Reading a Binding Site: A Nanobody on the Methionine Face of CusF

The most distinctive feature of this site is a methionine on a strand of the target, a flexible, greasy side chain within reach of several aromatic rings of the binder. The target is CusF, a bacterial copper and silver efflux protein that binds these metals in the periplasm. The binder is a nanobody, a single antibody domain that reaches its target through three loops (CDR1, CDR2 and CDR3) and, here, through part of its framework as well.

Target sequence, CusF: MVKTSSLAAWGLGLWLAAGTVWAGDAGQALSEGEIRRIDADSQRITLRHGPIENLGMAPMTMRFTLVDGASLEGLAVGDLVRFRAEQRDGAYVVSELQRAD

Starting nanobody sequence: QVQLQESGGGLVQAGGSLRLSCAASGRTSSIKLSGWFRQAPGKEREFVAAVSWSDGRTYNADSVKGRFTISRDNAKNTVSLQMNSLKPEDTAVYYCAAAVGGDDFYYVFDYWGQGTQVTVSS

Structure prediction before any mutation:
Amino acid sequence: MVKTSSLAAWGLGLWLAAGTVWAGDAGQALSEGEIRRIDADSQRITLRHGPIENLGMAPMTMRFTLVDGASLEGLAVGDLVRFRAEQRDGAYVVSELQRAD
Amino acid sequence: QVQLQESGGGLVQAGGSLRLSCAASGRTSSIKLSGWFRQAPGKEREFVAAVSWSDGRTYNADSVKGRFTISRDNAKNTVSLQMNSLKPEDTAVYYCAAAVGGDDFYYVFDYWGQGTQVTVSS
Repeated sequence: MVKTSSLAAWGLGLWLAAGTVWAGDAGQALSEGEIRRIDADSQRITLRHGPIENLGMAPMTMRFTLVDGASLEGLAVGDLVRFRAEQRDGAYVVSELQRAD
Repeated sequence: QVQLQESGGGLVQAGGSLRLSCAASGRTSSIKLSGWFRQAPGKEREFVAAVSWSDGRTYNADSVKGRFTISRDNAKNTVSLQMNSLKPEDTAVYYCAAAVGGDDFYYVFDYWGQGTQVTVSS
């Protein structure tokens, strides 16, 4: 069967593997969002984000402080990103941040 | 445009309950999501709960899941927050907020109330 097309690609469901890694590895998937503002001097970003499941947070626009080496390098306003948000000491922080491809 | 007025704050003992209400007036048909945030002294404002006006889906911060319940009354344009099993850590000013901007998947809270103090004593 065959052919590249449809199928093979699908069979790559590999999504399995990918999905398994996300679901099993972190206990929670990365959240998704769009960068609305970058405050590089204070290492903060404003994200228009989808649901943040590990925080029970609705889709909204919120400001986060970057921690744990999360970097703004290569990122700009308007970029779609995947990120891990946490709440530490009463503040919202982002500990992982990467452009979504 | 949209005005929000909170009520129901006060002093309560740990383990007690309190119900906050938020009345909306003005162009209330434009509200897509209503919610509650709180801010304790020296801390940043924190999301507590929200409810969608279109489908009734609710969101609850993990720190309050199982203790707080958000509800809406479309006929009265009010949103309430039932707070049970209160802890001293819940002490904060609670703000009602409404989102009218953005698309259905990304809300922007444009309107805020003045806040109501909740104090939980041990």

Residues are numbered sequentially along each chain as shown, not by an antibody scheme. The methionine is target M60. In the starting model, binder F37, F47 and F109 all pack against it. Nearby, target A58 and P59 form a small, greasy loop surface covered by binder Y59 from CDR2, while binder Y107 also rests on P59. Target R48 brings positive charge: binder D103 forms a salt bridge with it, and binder Y106 lies over it and its neighbor H49. At the framework edge, binder E46 hydrogen-bonds to target Q87 and touches Y92, the backbone of binder F47 hydrogen-bonds to Y92, binder E44 pairs with target R44, and binder D62 meets target L55 backbone to backbone.

Both the structures and the effects described here are computed by a prediction model, not measured, and real binding may differ.

Each step below changes the parent sequence, meaning the best design up to that point. A helpful result becomes the new parent sequence; otherwise the parent stays as it was.

1. Y106I + Y107Q + F109V, all in CDR3, is predicted to be harmful. In the parent sequence, Y106 covers target R48 and H49, Y107 rests on P59, and F109 packs against M60. The model settles on no reliable placement for the three replacements. All three substitutions remove an aromatic ring, which probably costs contact surface, but the step cannot say which loss matters most. The parent sequence is unchanged.

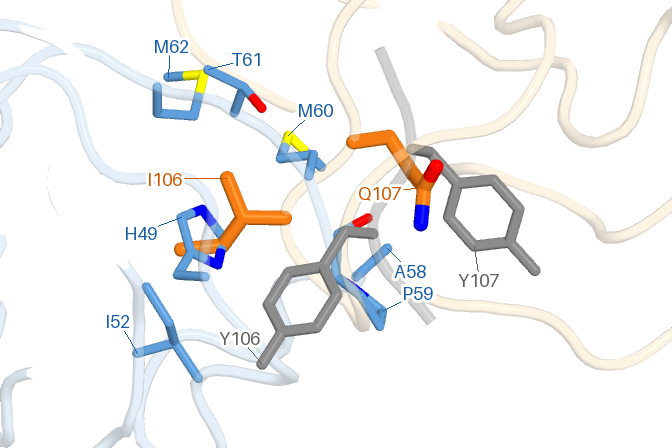
Y106I and Y107Q laid onto the earlier design's pose, with the old side chains gray, the new ones orange and target residues H49, I52, A58, P59, M60, T61 and M62 blue. These views use one predicted model apiece and draw its polar contacts as dashes; some don't hold up in repeat predictions, and the text doesn't count them.

2. Y106D, a single substitution, is predicted to be harmful. The tyrosine lies across target R48 and H49; the aspartate has no dependable position in the model. An acid near an arginine sounds attractive, yet any gain in charge does not make up for the change. A likely reason is the loss of the broad aromatic surface. The starting design remains the parent sequence.

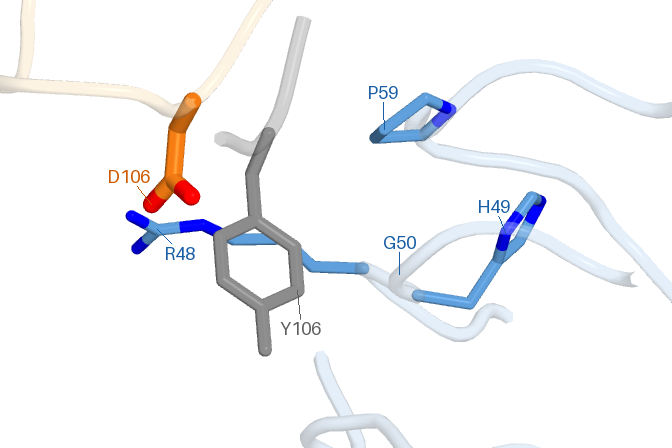
Y106D laid onto the earlier design's pose, near target residues R48, H49, G50 and P59.

3. Y107W trades one aromatic residue for a larger one, and the prediction is again harmful. Y107 sits on target P59 in the parent sequence, whereas W107 is not placed with confidence. Since aromatic character is kept, the extra bulk may be the problem. The parent sequence stays the same.

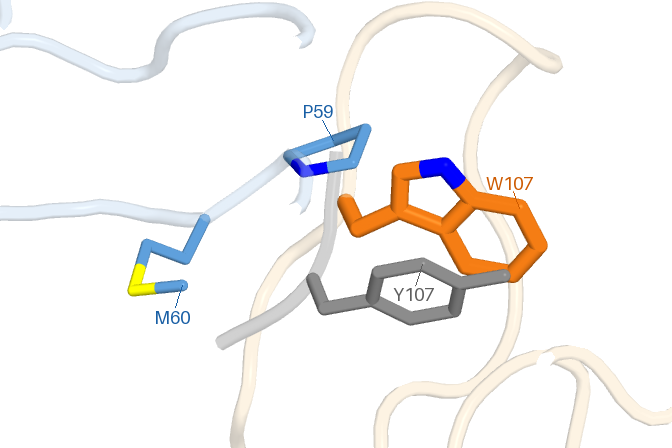
Y107W in close-up, beside target residues P59 and M60.

4. Y59G + Y106A, one substitution in CDR2 and one in CDR3, is predicted to be harmful. Y59 covers target A58 and P59, and Y106 covers R48 and H49. Neither replacement is reliably positioned. Both tyrosines give way to very small residues, so lost contact surface is the probable cause, though the two effects cannot be separated. The parent sequence does not move.

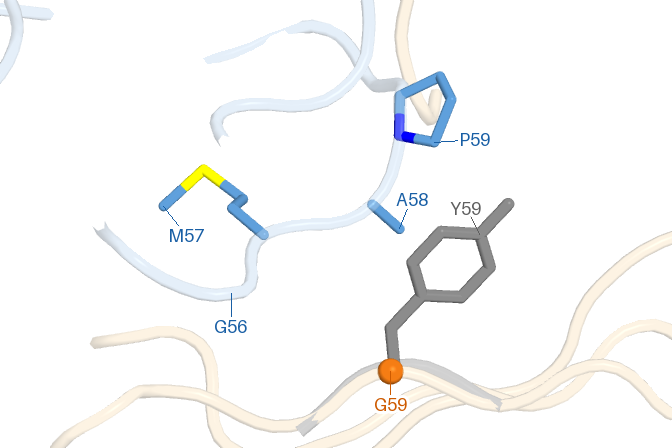
Y59G laid onto the earlier design's pose, near target residues G56, M57, A58 and P59.

5. L33A + Y106L is expected to be harmful. L33, in CDR1, only grazes target A58 to begin with, while Y106 makes the fuller contact with R48 and H49. The model gives no trustworthy position for either new side chain. Leucine at 106 is greasy but not aromatic, and that may be its shortcoming; the share due to L33A is unknown. The parent sequence is kept.

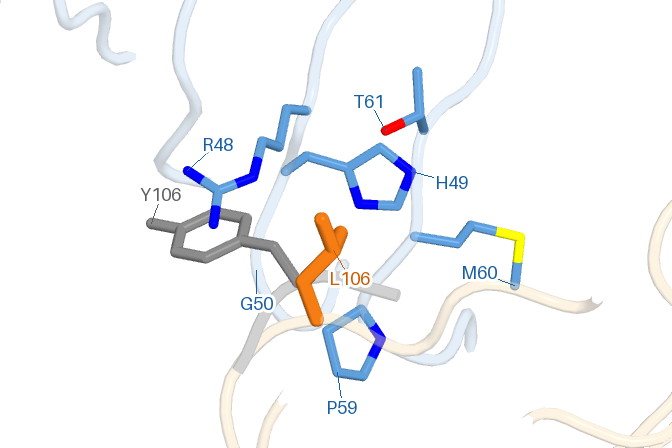
Y106L in close-up, with target residues R48, H49, G50, P59, M60 and T61.

6. F105I + Y106N + Y107L, three neighbors in CDR3, is predicted to be harmful. F105 lightly brushes target H49 and P59, Y106 packs against R48 and H49, and Y107 leans on P59. None of the new side chains has a settled place in the model. Three rings disappear at once, so reduced aromatic contact is a reasonable inference, but no single substitution can be blamed. The parent sequence still stands.

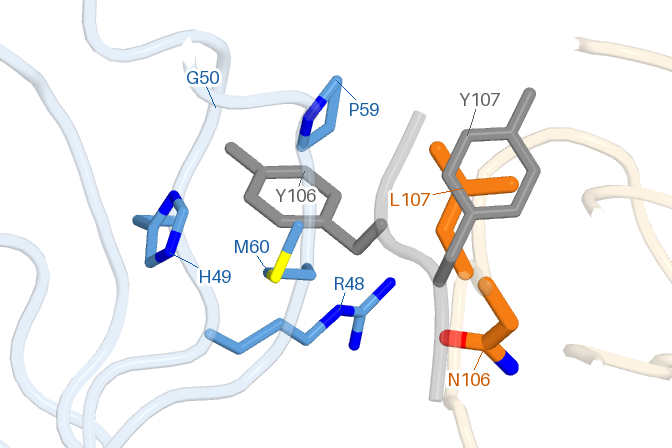
Y106N and Y107L laid onto the earlier design's pose, near target residues R48, H49, G50, P59 and M60.

7. Y59L + D103N + Y106R is likewise predicted to be harmful. Y59 covers target A58 and P59, D103 holds a salt bridge with R48, and Y106 lies on R48 and H49. The replacements cannot be placed confidently. Around R48 the binder loses a negative charge and gains a positive one, so repulsion may contribute. The role of Y59L remains open, and the parent sequence is retained.

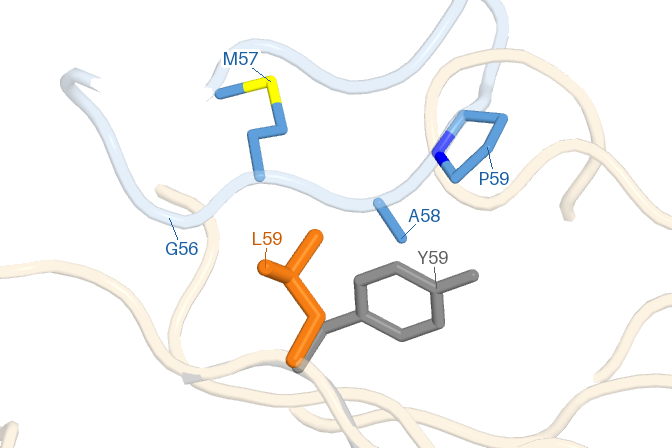
Y59L laid onto the earlier design's pose, with target residues G56, M57, A58 and P59.

8. L33M + V100T, in CDR1 and CDR3, is predicted to be helpful, and the result becomes the new parent sequence. L33 only grazes target A58, whereas M33 packs against it. Position 100 has no steady target contact before or after. Elsewhere, binder F47 also reaches A58, and binder E44 gives up its salt bridge with target R44 and lies against A91 instead. Methionine's longer, flexible side chain may explain the better contact at A58, but the benefit has not been assigned to either substitution alone.

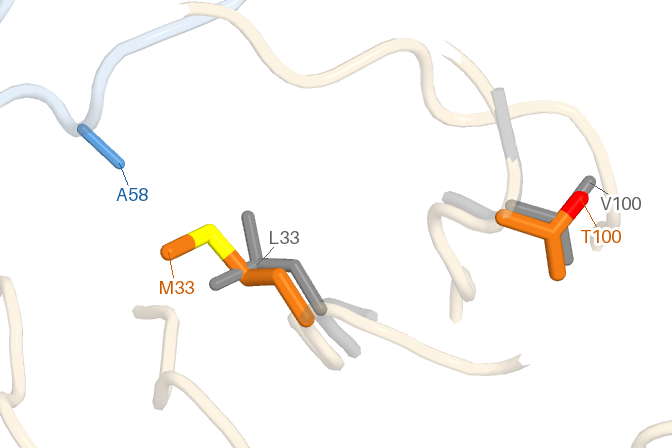
L33M and V100T in close-up, with target residue A58.

9. Y106D + F109Y, made from this new parent sequence, is predicted to be strongly harmful. Y106 now packs against target R48, and F109 against M60; neither replacement has a dependable pose. F109Y adds a polar hydroxyl to a ring that faces a greasy methionine, which may be unwelcome, but Y106D is present too and the step does not divide the damage. The parent sequence is unchanged.

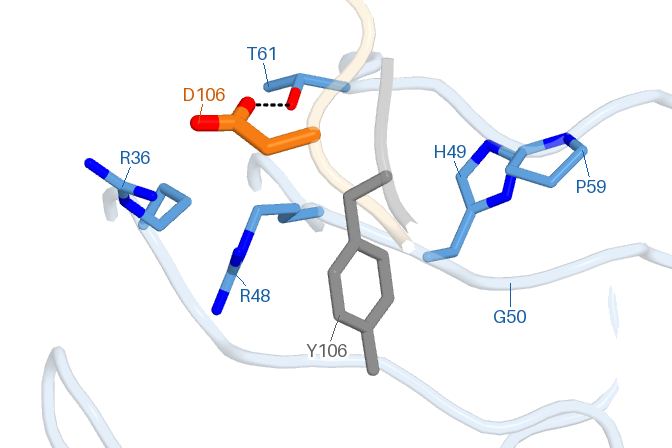
Y106D in close-up, with target residues R36, R48, H49, G50, P59 and T61.

10. R57P + F105V + Y106A is predicted to be harmful, and here the model does show where the new residues go. R57, in CDR2, brushes target E53; P57 has no steady contact. V105 still lightly touches the H49, G50 and P59 area and now reaches R48. A106 touches R48 and M60, and the backbone of Y107 gains a hydrogen bond with the backbone of P59. The clearest loss is elsewhere: M33 no longer packs against A58. That may contribute, though the contacts do not fully explain the result. The parent sequence carries on.

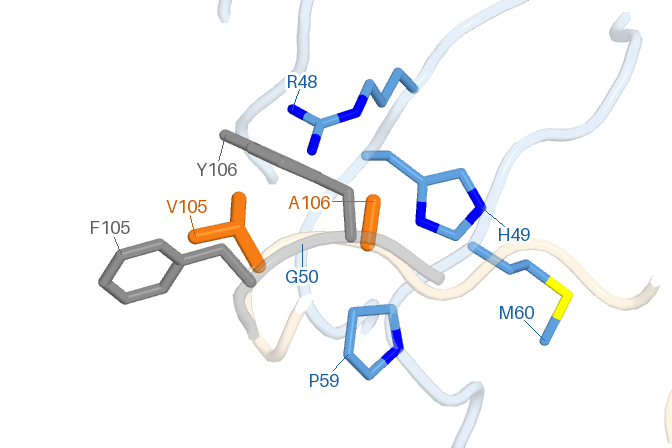
Y106A and F105V in close-up, with target residues R48, H49, G50, P59 and M60.

11. Y106D + Y107F is predicted to be strongly harmful. In the parent sequence Y106 packs against target R48, while Y107 covers P59 and shares a backbone-to-backbone hydrogen bond with T61. Neither new residue is confidently placed. Y107F removes only a hydroxyl, a much smaller change than tyrosine to aspartate, so Y106D is the likelier source of trouble. The parent sequence remains.

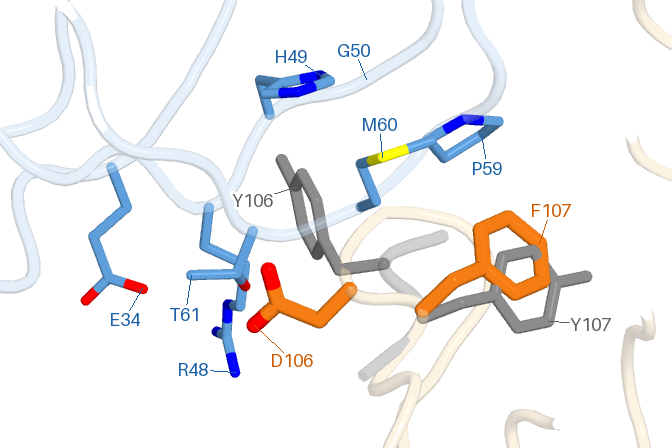
Y106D and Y107F laid onto the earlier design's pose, near target residues E34, R48, H49, G50, P59, M60 and T61.

12. M33L + F105D + Y106D is also predicted to be strongly harmful. M33 packs against target A58, F105 grazes H49, G50 and P59, and Y106 packs against R48. All three replacements lack a reliable position. Two aromatic residues become charged acids, which suit the greasy P59 surface poorly; how much the return to leucine at 33 adds is not resolved. The parent sequence is kept.

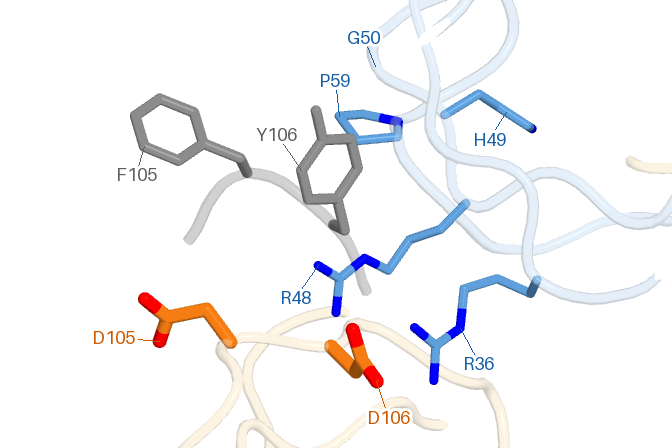
Y106D and F105D laid onto the earlier design's pose, near target residues R36, R48, H49, G50 and P59.

13. Y106D, now alone in the current parent sequence, is predicted to be strongly harmful. The contact with target R48 gives way to a side chain the model cannot place. This isolates the substitution: Y106D is enough by itself to cause a large predicted loss, as in the combinations before it. Aromatic surface, rather than negative charge, appears to be what this position needs. The parent sequence holds.

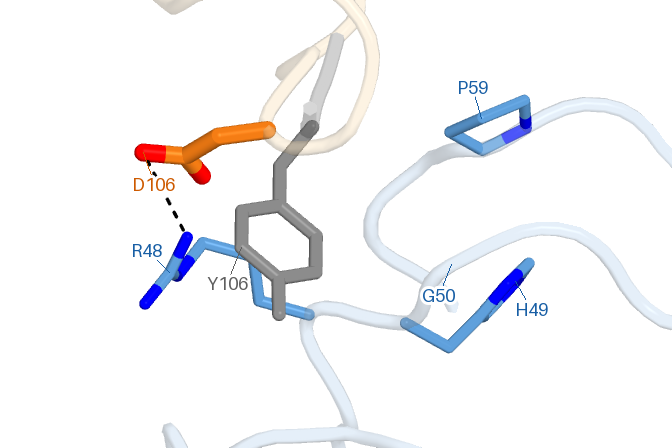
Y106D in close-up, with target residues R48, H49, G50 and P59.

14. A99R, a single substitution in CDR3, is predicted to be helpful and gives a new parent sequence. A99 has no steady contact with the target. R99 forms a hydrogen bond to the backbone of target P59. The long, polar side chain probably helps by reaching a partner that alanine is too short to meet.

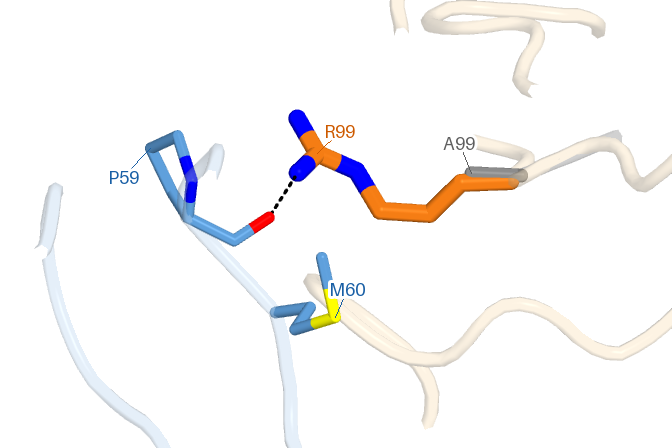
A99R in close-up, with target residues P59 and M60.

15. R99I + Y107D + V108A is predicted to be helpful, and the parent sequence changes again. I99 gives up the hydrogen bond to P59 and only lightly touches P59 and M60. Y107 covers target R48, H49, P59 and M60; D107 trades that surface for a salt bridge with R48 and keeps the backbone-to-backbone hydrogen bond with T61. Residue 108 lightly touches T61 either way. The opposite charges of D107 and R48 offer a plausible reason, but the three substitutions arrive together.

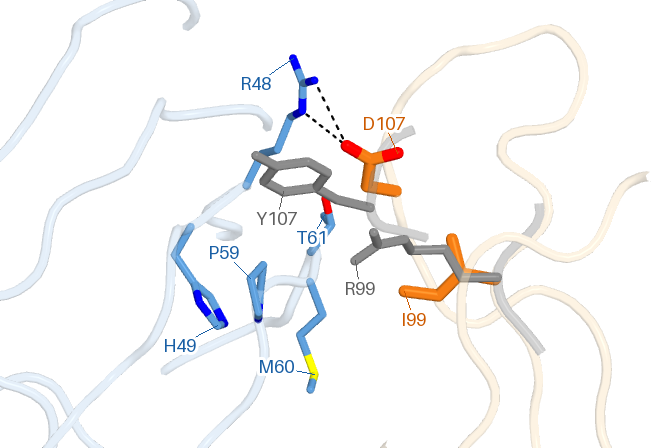
Y107D and R99I in close-up, with target residues R48, H49, P59, M60 and T61.

16. I99R + D107Y reverses two of those substitutions and is predicted to be harmful. R99 recovers its hydrogen bond to the backbone of target P59. Y107 again packs against R48 and keeps the backbone bond with T61, but the salt bridge is gone. Losing that charge pairing may outweigh the regained hydrogen bond. The parent sequence keeps I99 and D107.

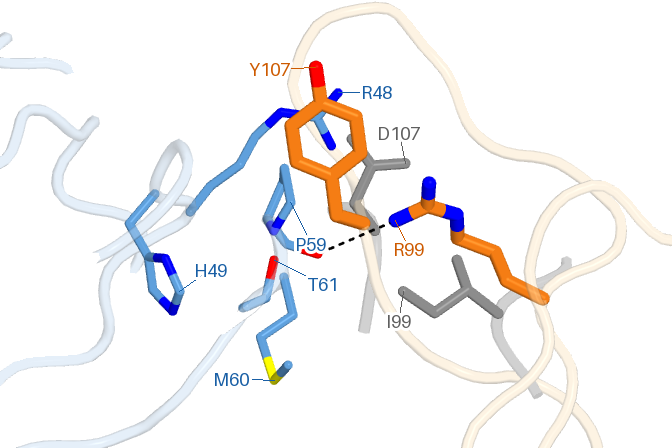
D107Y and I99R in close-up, with target residues R48, H49, P59, M60 and T61.

17. I99R, this time with D107 left in place, is predicted to be strongly harmful. I99 lightly touches target P59 and M60; R99 has no dependable pose. The same arginine is predicted to help when residue 107 is tyrosine, so its surroundings matter. One possible reason is that a positive R99 competes with target R48 for the negative charge of D107. The parent sequence from step 15 is therefore the overall best.

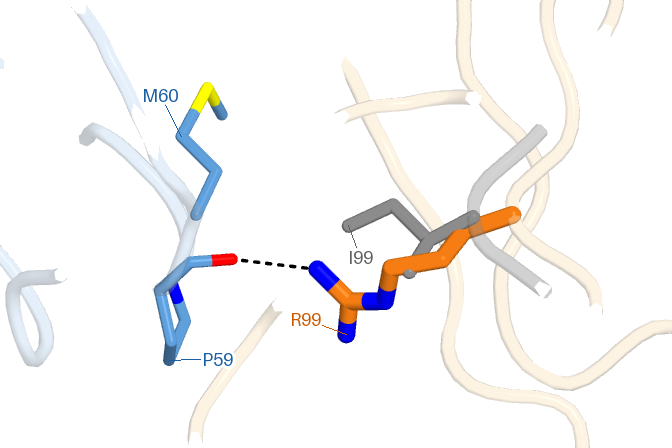
I99R in close-up, with target residues P59 and M60.

Final nanobody sequence: QVQLQESGGGLVQAGGSLRLSCAASGRTSSIKMSGWFRQAPGKEREFVAAVSWSDGRTYNADSVKGRFTISRDNAKNTVSLQMNSLKPEDTAVYYCAAITGGDDFYDAFDYWGQGTQVTVSS

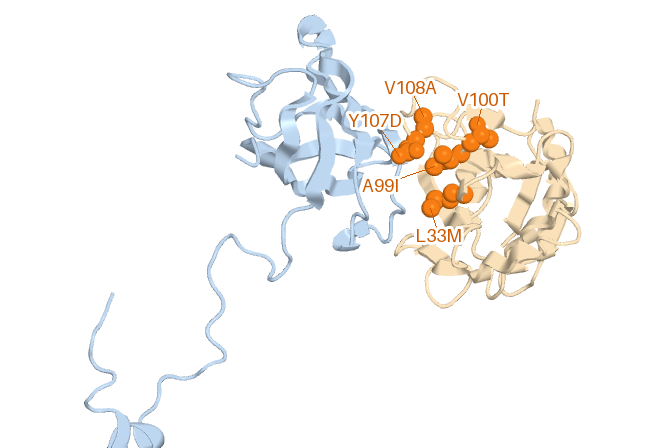
The whole final complex, with the target pale blue, the binder pale orange and the side chains that differ from the start shown as orange spheres.

Compared with the starting design, the final one carries L33M, A99I, V100T, Y107D and V108A, and is predicted to be strongly helpful overall. Confidence in its modelled interface is only moderate.

What does this target want from a binder? Around M60, the predictions favor greasy aromatic rings: F37, F47 and F109 all pack there in the final model. F37 and F47 are never varied, and F109 changes only alongside residue 106, so keeping them is a sensible default rather than a tested rule.

At A58 and P59, the model favors close, mostly greasy cover. M33 and Y59 provide it, with methionine at 33 looking better than leucine, though never tested alone. Shrinking Y59 to glycine or leucine appears only in harmful combinations, so caution is wiser than certainty.

Position 106 gives the firmest lesson: keep tyrosine. Aspartate is predicted to be harmful on its own in two different parent sequences, and every combination replacing this tyrosine is harmful too.

R48 favors a negative partner, but placement matters. Aspartate at 107 accompanies a predicted gain; aspartate at 106 does not. In the final model D107 is the residue paired with R48, and the starting contact from D103 is no longer seen.

Positions 99 and 107 should be chosen together. Arginine at 99 is predicted to help beside Y107 and to hurt beside D107, where isoleucine is favored. Tryptophan at 107 is best avoided, at least in the starting design.

Finally, the framework edge deserves protection. E46 with Q87 and Y92, the backbone of F47 with Y92, and D62 with L55 persist from start to finish. None is tested by substitution, so their importance is inferred from contacts alone.